Tuning a nanobody against a Persephonella HEPN domain

The target, from a Persephonella HEPN domain-containing protein: MREDLITLAERELNEVATLLNESFCDDGLVFHHLRNGVLYLLKALAEEYNLDYEGIESISDLVALIERKTTVKFPEYMQSIIDLEDIMVPDDCTTSICYDPEMYGDILDAVENLKEFVEKEIESL

The starting nanobody: QVQLQESGGGLVQPGGSLRLSCAASGSIFPYQTLGWYRQPPGKQREWVATISSKGRTDYADSVKGRFAISRDNAKNTVYLQMNDLKPEDTAVYYCNAELFFAESWGQGTQVTVSS

Predicted structure:
């Protein structure tokens, strides 16, 4: 079950990479898949600790659940992901988003670090 | 699909220097973490250095102080400056580009350090 969640995270994050290589701008699809990838990573960690995350679809709430119920302490970059969660929710407008690496490189780096953190935490259990 | 092409390998005497280059295709380069790996004869491939999209570098202990990784996003190119080369640095050097679970590898360039 945890491995299924990591596979889902991998699929979402691979789609982020594919979309960034195809186009500088889109209708928010990169952020949609990025958010889903983060959610799957956090759910995989919660699953490994046998936590009940049913119905939780917020990054901040999953982080709070894990830190409340386990000894896991997310590194400082996790706050950067939480702070930008709202821009990752699909917009109901047709506004283009352009993924300037100067503007968004830090969030991509943070998600990369989170992927490695989750993989290490799961491996240590 | 990202394509990576290494260049700059060759034969050098101990104590010498070489500069490896790796040119990447595609618009994804500025978002990627870039790295150099090497495979010594008869051994497993090992990590050498990485540089993040924001320019943060990290090195294997065996090369720290002798090698320097850098990137030029305008040219889609990552470099490895190798100084004070030793016979144990002899290997095929591979360029790597990565974002999350998506990785691309070059074909490798031979570096031989011999008298």
């Amino acid at each position: 079950m945890r491995e299924d969640l990591i596979t889902l995270a991998e699929r979402e994050l691979n789609e982020v990479a594919t979309l960034l290589n195809e186009s500088f701008c889109d209708d928010g699809l990169v952020f949609h898949h990025l958010r889903n990838g983060v959610l799957y990573l956090l759910k995989a960690l919660a699953e490994e600790y046998n936590l009940d995350y049913e119905g939780i679809e917020s990054i901040s709430d999953l982080v709070a659940l894990i830190e409340r119920k386990t000894t896991v302490k997310f590194p400082e970059y996790m706050q950067s992901i939480i702070d930008l969660e709202d821009i990752m929710v699909p917009d109901d407008c047709t506004t283009s988003i352009c993924y300037d690496p100067e503007m968004y490189g830090d969030i991509l780096d943070a998600v990369e670090n989170l992927k490695e953190f989750v993989e290490k935490e799961i491996e240590s259990l | 699909q990202v394509q990576l092409q290494e260049s700059g390998g060759g034969l050098v005497q101990p104590g010498g220097s070489l500069r490896l280059s790796c040119a990447a295709s595609g618009s994804i380069f500025p978002y990627q973490t870039l790295g150099w790996y090497r495979q010594p004869p008869g051994k497993q491939r090992e990590w050498v250095a990485t540089i993040s999209s924001k320019g943060r570098t990290d090195y294997a202990d065996s090369v720290k102080g002798r090698f320097a990784i850098s990137r030029d996003n305008a040219k889609n190119t990552v470099y490895l400056q190798m100084n004070d080369l030793k016979p144990e640095d002899t290997a095929v050097y591979y360029c790597n580009a990565e974002l999350f679970f998506a990785e691309s590898w070059g074909q490798g360039t031979q570096v031989t350090v011999s008298s």

The site is a mostly helical surface where hydrophobic residues such as Leu13, Val16, Leu20 and Leu108 lie among acidic ones, including Asp106, Asp109 and Glu112. The nanobody's CDR1 loop sits near the target's Asn21 and Pro101, CDR2 faces the two aspartates, and CDR3 lies across Leu13. Numbering runs sequentially along each chain, without an antibody scheme.

All structures and binding effects here are model predictions, and experiments might show something different. Every change is made in the nanobody, and each variant is compared with the parent sequence, the best design up to that point.

The first variant changes Tyr31 to Met in CDR1, and the modelled interaction gets weaker. Tyrosine rests against the target's Leu20, Pro101 and Leu108 and hydrogen bonds to the backbone of its Tyr99. Methionine keeps that packing and even extends it, but loses the bond, suggesting that hydrophobic contact alone is not enough.

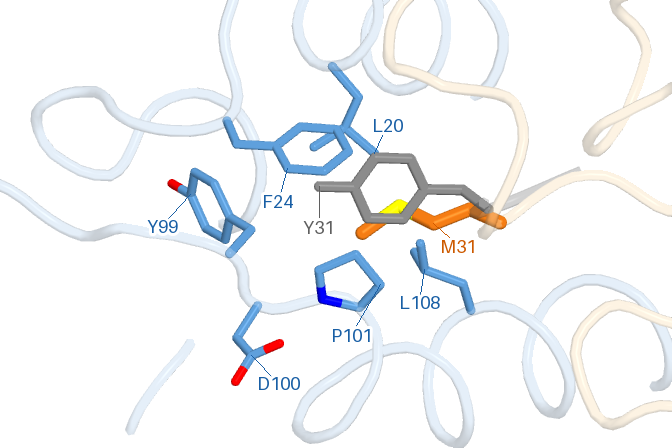
Tyr31 to Met near the target's Leu20, Tyr99, Pro101 and Leu108, with the old side chain gray, the new one orange and target residues blue. Each close-up shows one of several predicted models, with close polar atoms joined by dashes; only those that persist from model to model count as bonds in the text.

Changing Tyr31 to Gly makes the predicted interaction far weaker, and the nanobody can no longer be placed reliably. Glycine has no side chain, so it probably forfeits the packing as well as the hydrogen bond.

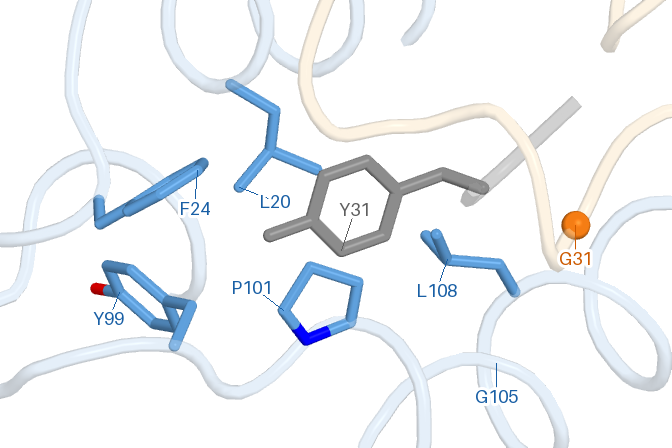
Tyr31 to Gly beside the target's Leu20, Tyr99, Pro101 and Leu108.

Next come Gly26 to Ala, Ser52 to Asp, Phe100 to Ser and Phe101 to Lys. Modelled binding weakens sharply, with no dependable structure. The two CDR3 phenylalanines cover the target's Leu13 and its surroundings, a job polar side chains do poorly. The new aspartate may also repel the target's Asp109, though these effects cannot be separated.

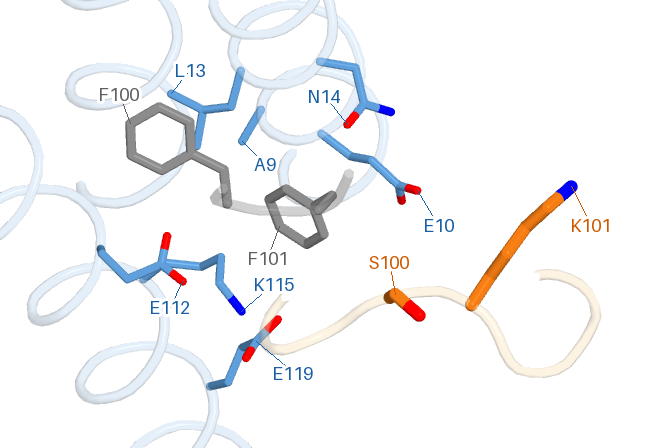
Phe100 to Ser and Phe101 to Lys, laid onto the parent's pose, near the target's Leu13, Glu112 and Lys115.

With Ser27 to Asn, Ile28 to Asn, Lys54 to Arg and Phe101 to Trp, the modelled interaction gets stronger. In CDR1, Asn27 adds packing on the target's Asn21 and Phe24, and Asn28 hydrogen bonds to the backbone of its Ala17. In CDR2, Arg54 keeps the salt bridge to the target's Asp106 while also lying against Gly105 and Asp109, and the unchanged Arg56 now pairs with Asp109.

In CDR3, Trp101 retains phenylalanine's contacts with the target's Glu10, Leu13 and Lys115. It adds a hydrogen bond to Glu119, which phenylalanine's ring cannot donate, and another from its backbone to Asn14. The credit belongs to the set, and all four changes enter the parent sequence.

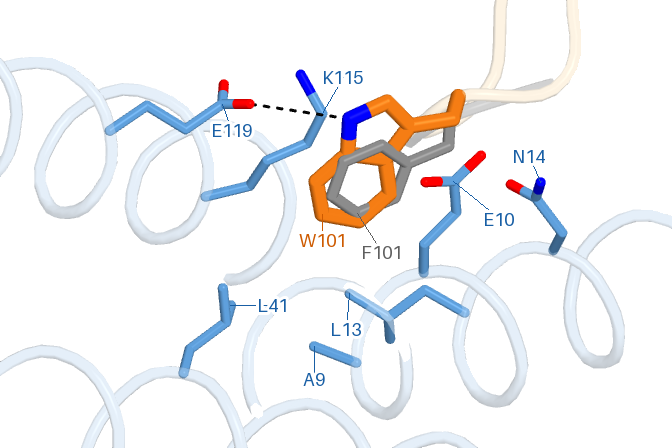
Phe101 to Trp among the target's Glu10, Leu13, Asn14, Lys115 and Glu119.

Trp101 to Leu leaves the predicted interaction much weaker and the binding position uncertain. Leucine is hydrophobic too, but lacks the broad ring and the NH group that appear to suit the space between the target's Leu13 and Glu119.

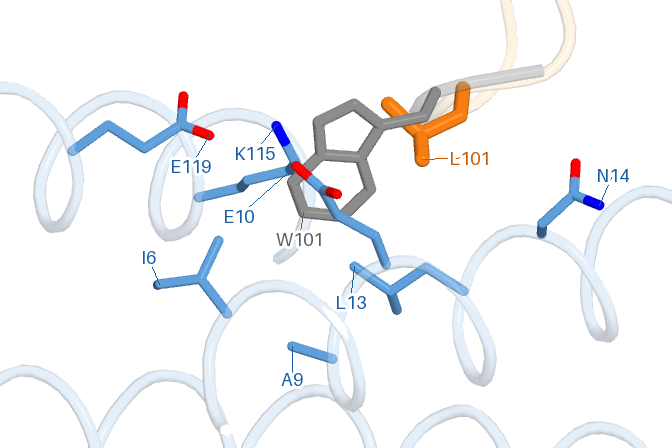
Trp101 to Leu near the target's Leu13, Lys115 and Glu119.

Arg56 to Lys leaves modelled binding about the same, so the parent sequence stays. Arginine's salt bridge to the target's Asp109 disappears, and lysine finds no lasting contact. That bridge seems to contribute little here.

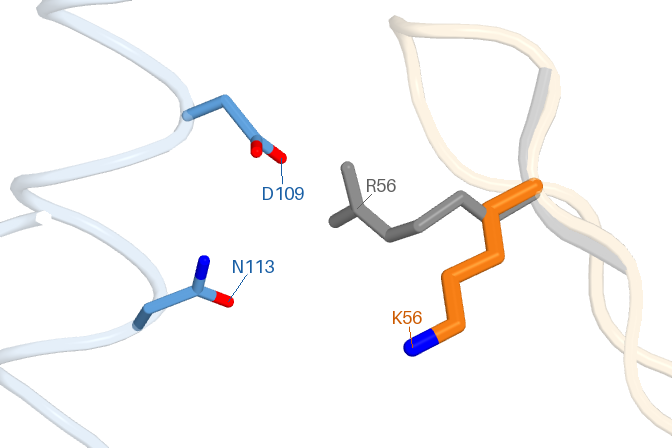
Arg56 to Lys opposite the target's Asp109 and Asn113.

Combining Asn27 to Leu, Tyr31 to Lys, Ser52 to Gly and Arg54 to Lys greatly weakens the predicted interaction, and no credible complex emerges. Leucine cannot make side-chain hydrogen bonds near the target's Asn21, and Lys31 brings a charge to the patch around its Leu20 and Leu108. Either could contribute.

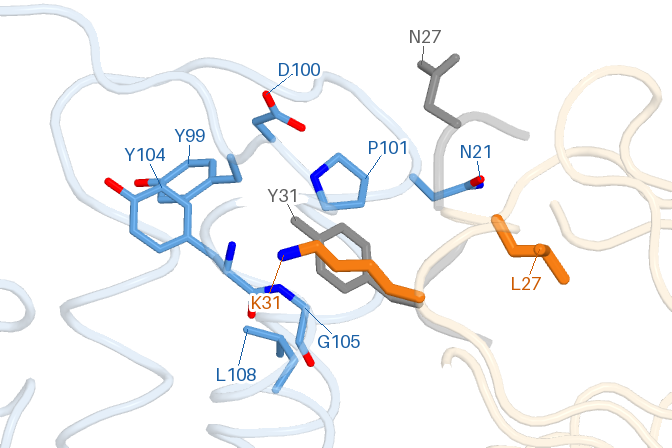
Tyr31 to Lys and Asn27 to Leu, laid onto the parent's pose, near the target's Asn21, Pro101 and Leu108.

When Arg54 changes to Pro, the modelled interaction gets weaker. Proline still touches the target's Asp109, but gives up the Asp106 salt bridge and the contact with Gly105. A short, uncharged ring seems a poor match for this acidic stretch.

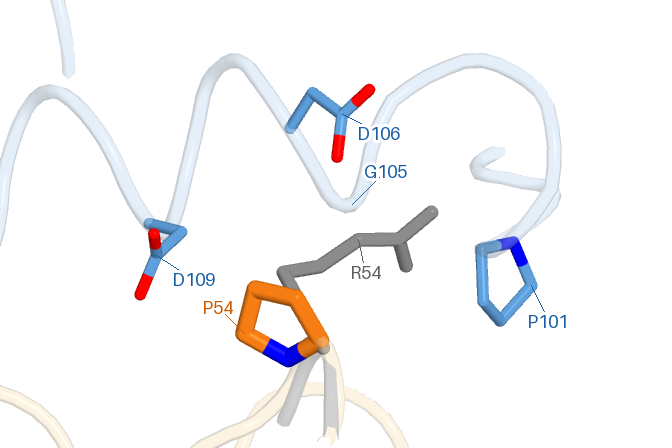
Arg54 to Pro beside the target's Gly105, Asp106 and Asp109.

Phe100 to Ile makes predicted binding far weaker, with no trustworthy placement. Phenylalanine sits among the target's Leu13, Val16, Leu108 and Val111, while its backbone hydrogen bonds to Glu112. The smaller, branched isoleucine probably cannot fill that space as a flat ring does.

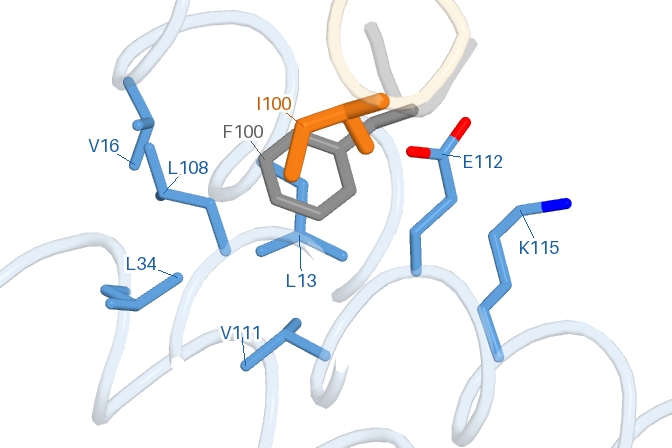
Phe100 to Ile among the target's Leu13, Val16, Leu108 and Val111.

Another variant reverts Asn28 to Ile, Arg54 to Lys and Trp101 to Phe, and adds Ala102 to Leu. The modelled interaction gets much weaker. Lys54 still pairs with the target's Asp106, but hydrogen bonds to its Ala17 and Glu119 vanish, as do those from binder positions 101 and 102 to its Asn14. The untouched Tyr31 also shifts its bond from the target's Tyr99 to Pro101, so the cost may be spread across the interface.

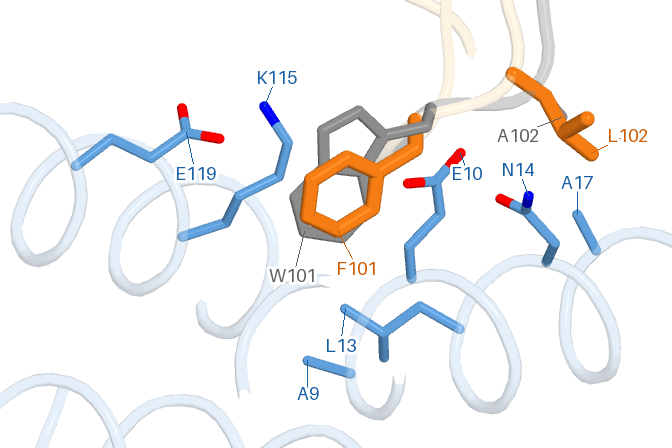
Trp101 to Phe and Ala102 to Leu near the target's Leu13, Asn14 and Glu119.

For Asn27 to Tyr, Tyr31 to Phe, Ser52 to Thr and Trp101 to Leu together, the predicted interaction is far weaker. Tyr27 leaves the target's Asn21 for Glu22 and Ser23. Phe31 packs widely but has no hydroxyl for the target's Tyr99 backbone, and Leu101 loses hold of its Leu13, Lys115 and Glu119. Since Leu101 is costly even alone, the share of the other changes is unclear.

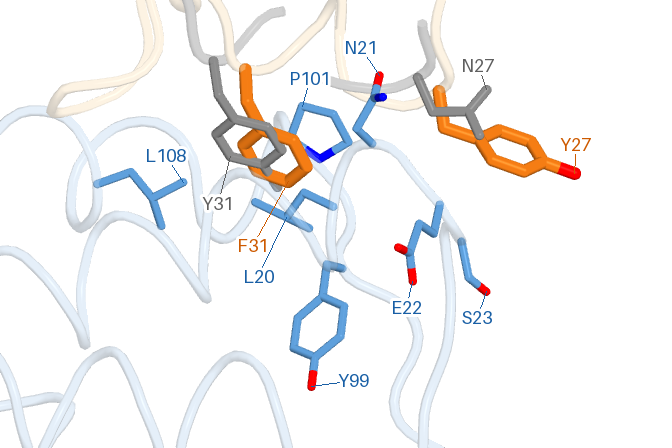
Tyr31 to Phe and Asn27 to Tyr near the target's Leu20, Asn21, Glu22, Ser23 and Tyr99.

Modelled binding weakens with Arg54 to Asn. The neutral side chain only grazes the target's Asp106 and Asp109, and the salt bridge is gone. Taken with proline, this suggests that reach and positive charge matter here.

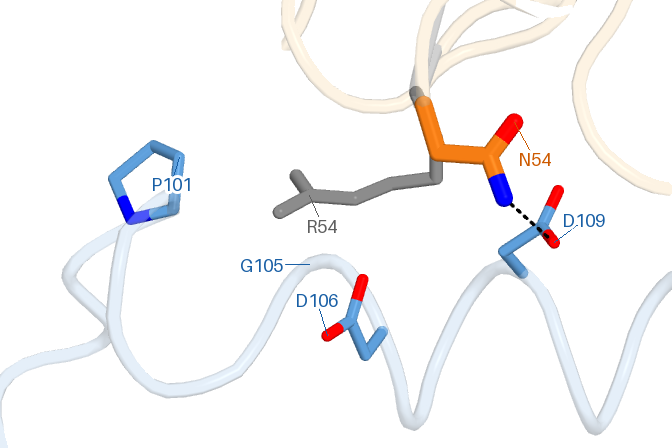
Arg54 to Asn facing the target's Asp106 and Asp109.

Asn27 to Leu, Asn28 to Ala, Arg56 to Ser and Leu99 to Ala together make the modelled interaction far weaker, and the docking becomes unreliable. The set removes CDR1 side chains that hydrogen bond to the target's Asn21 and Ala17, trims the CDR3 leucine resting on Ala17, and drops a positive charge. No single loss can be blamed.

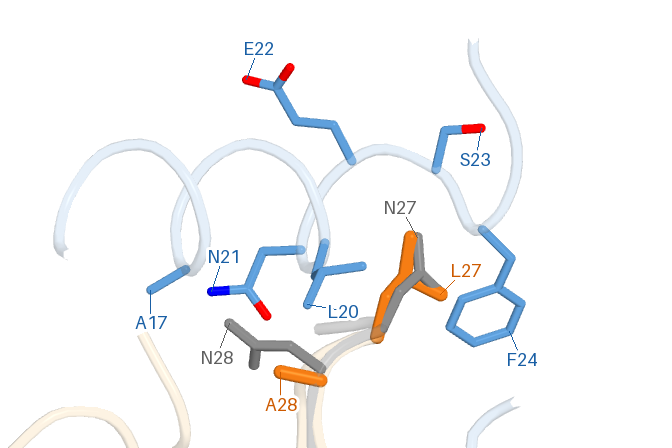
Asn27 to Leu and Asn28 to Ala beside the target's Ala17, Leu20 and Asn21.

The next variant carries Asn28 to Tyr, Tyr31 to Thr, Ser53 to Gly and Arg56 to Lys. Predicted binding falls steeply, without a convincing structure. Tyrosine may crowd the target's helix at Ala17, and threonine is probably too short to span its Leu20, Pro101 and Leu108. Lys56 made little difference alone, which points toward the other three.

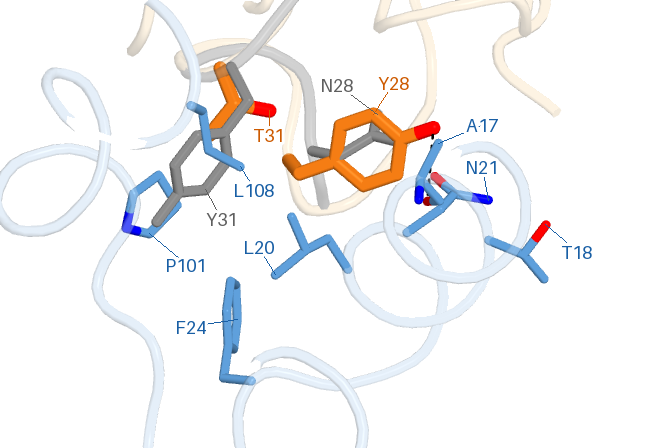
Asn28 to Tyr and Tyr31 to Thr near the target's Ala17, Leu20, Pro101 and Leu108.

A much weaker modelled interaction follows from Tyr31 to Met, Arg54 to Tyr, Phe100 to Ile and Trp101 to Tyr, and the complex is poorly defined. Met31 and Ile100 have each cost predicted strength alone, and Tyr54 cannot form a salt bridge with the target's Asp106. Little can be inferred about Tyr101 in such company.

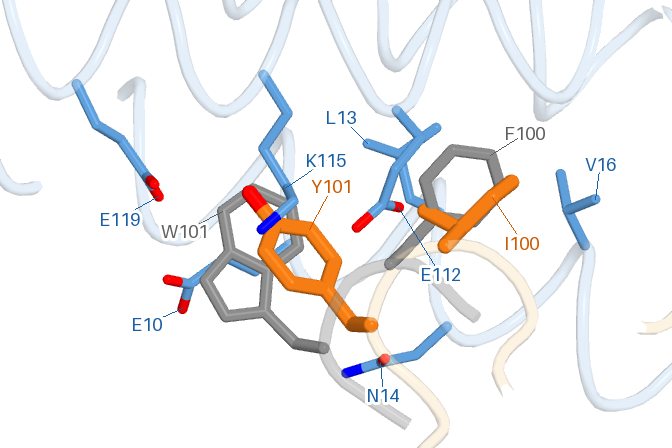
Phe100 to Ile and Trp101 to Tyr near the target's Leu13, Val16, Glu112 and Glu119.

With Gly26 to Gln, the modelled interaction gets stronger. Glycine hardly reaches the target's Asn21, whereas glutamine packs against it, and the binder's Pro30 gains contact with the target's Phe24. The added side chain may help seat CDR1 along this edge. Gln26 joins the parent sequence.

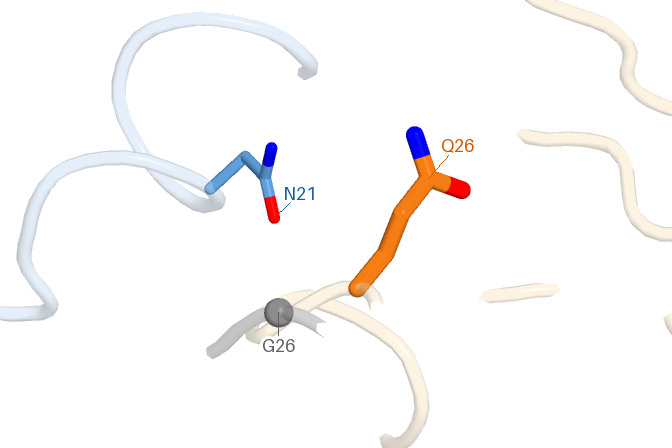
Gly26 to Gln beside the target's Asn21.

Changing Ser53 to Asn, Arg56 to Ser, Leu99 to His and Phe100 to Met leaves predicted binding far weaker, with no secure placement. Flexible methionine may fill the hollow by the target's Leu13 and Leu108 poorly, and histidine puts a polar ring by its Ala17. Serine is also unlikely to keep Arg56's links to the target's Asp109 and, in this parent, Asn113. The causes remain entangled.

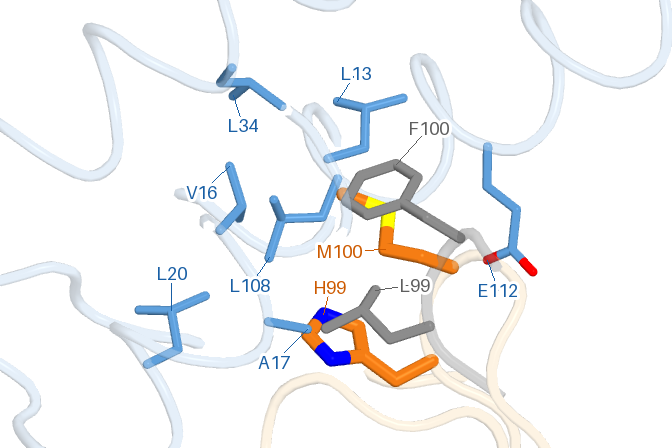
Phe100 to Met and Leu99 to His near the target's Leu13, Val16, Ala17 and Leu108.

The best design overall carries Gln26, Asn27, Asn28, Arg54 and Trp101. Its modelled interaction is far stronger than the starting nanobody's, and its interface is predicted with confidence.

Its sequence: QVQLQESGGGLVQPGGSLRLSCAASQNNFPYQTLGWYRQPPGKQREWVATISSRGRTDYADSVKGRFAISRDNAKNTVYLQMNDLKPEDTAVYYCNAELFWAESWGQGTQVTVSS

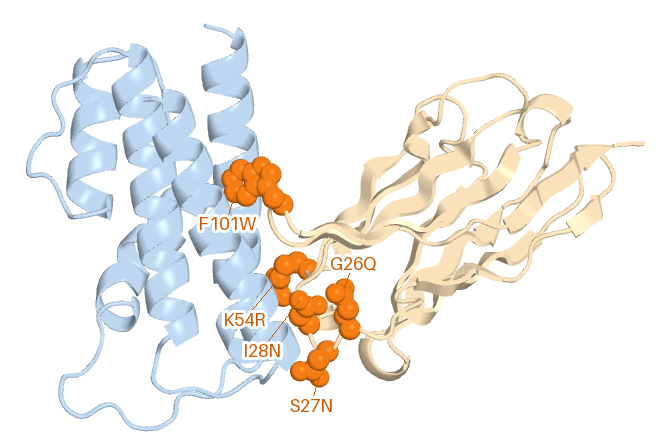
The final complex, with the target pale blue, the binder pale orange and side chains that differ from the start as orange spheres.

The predictions favor three aromatic anchors on the binder: Phe100 in the hydrophobic hollow around the target's Leu13 and Leu108, Trp101 reaching its Glu119, and Tyr31 packing on its Pro101 while bonding to its Tyr99 backbone. They also favor a long, positive side chain at binder position 54 facing the target's Asp106, and glutamine at 26 against its Asn21. Asparagines at 27 and 28 fit that edge too, though neither is tested alone, while position 56 accepts arginine or lysine. What the predictions discourage is trading an aromatic anchor for a smaller side chain, even a hydrophobic one, or putting a short, neutral residue at 54.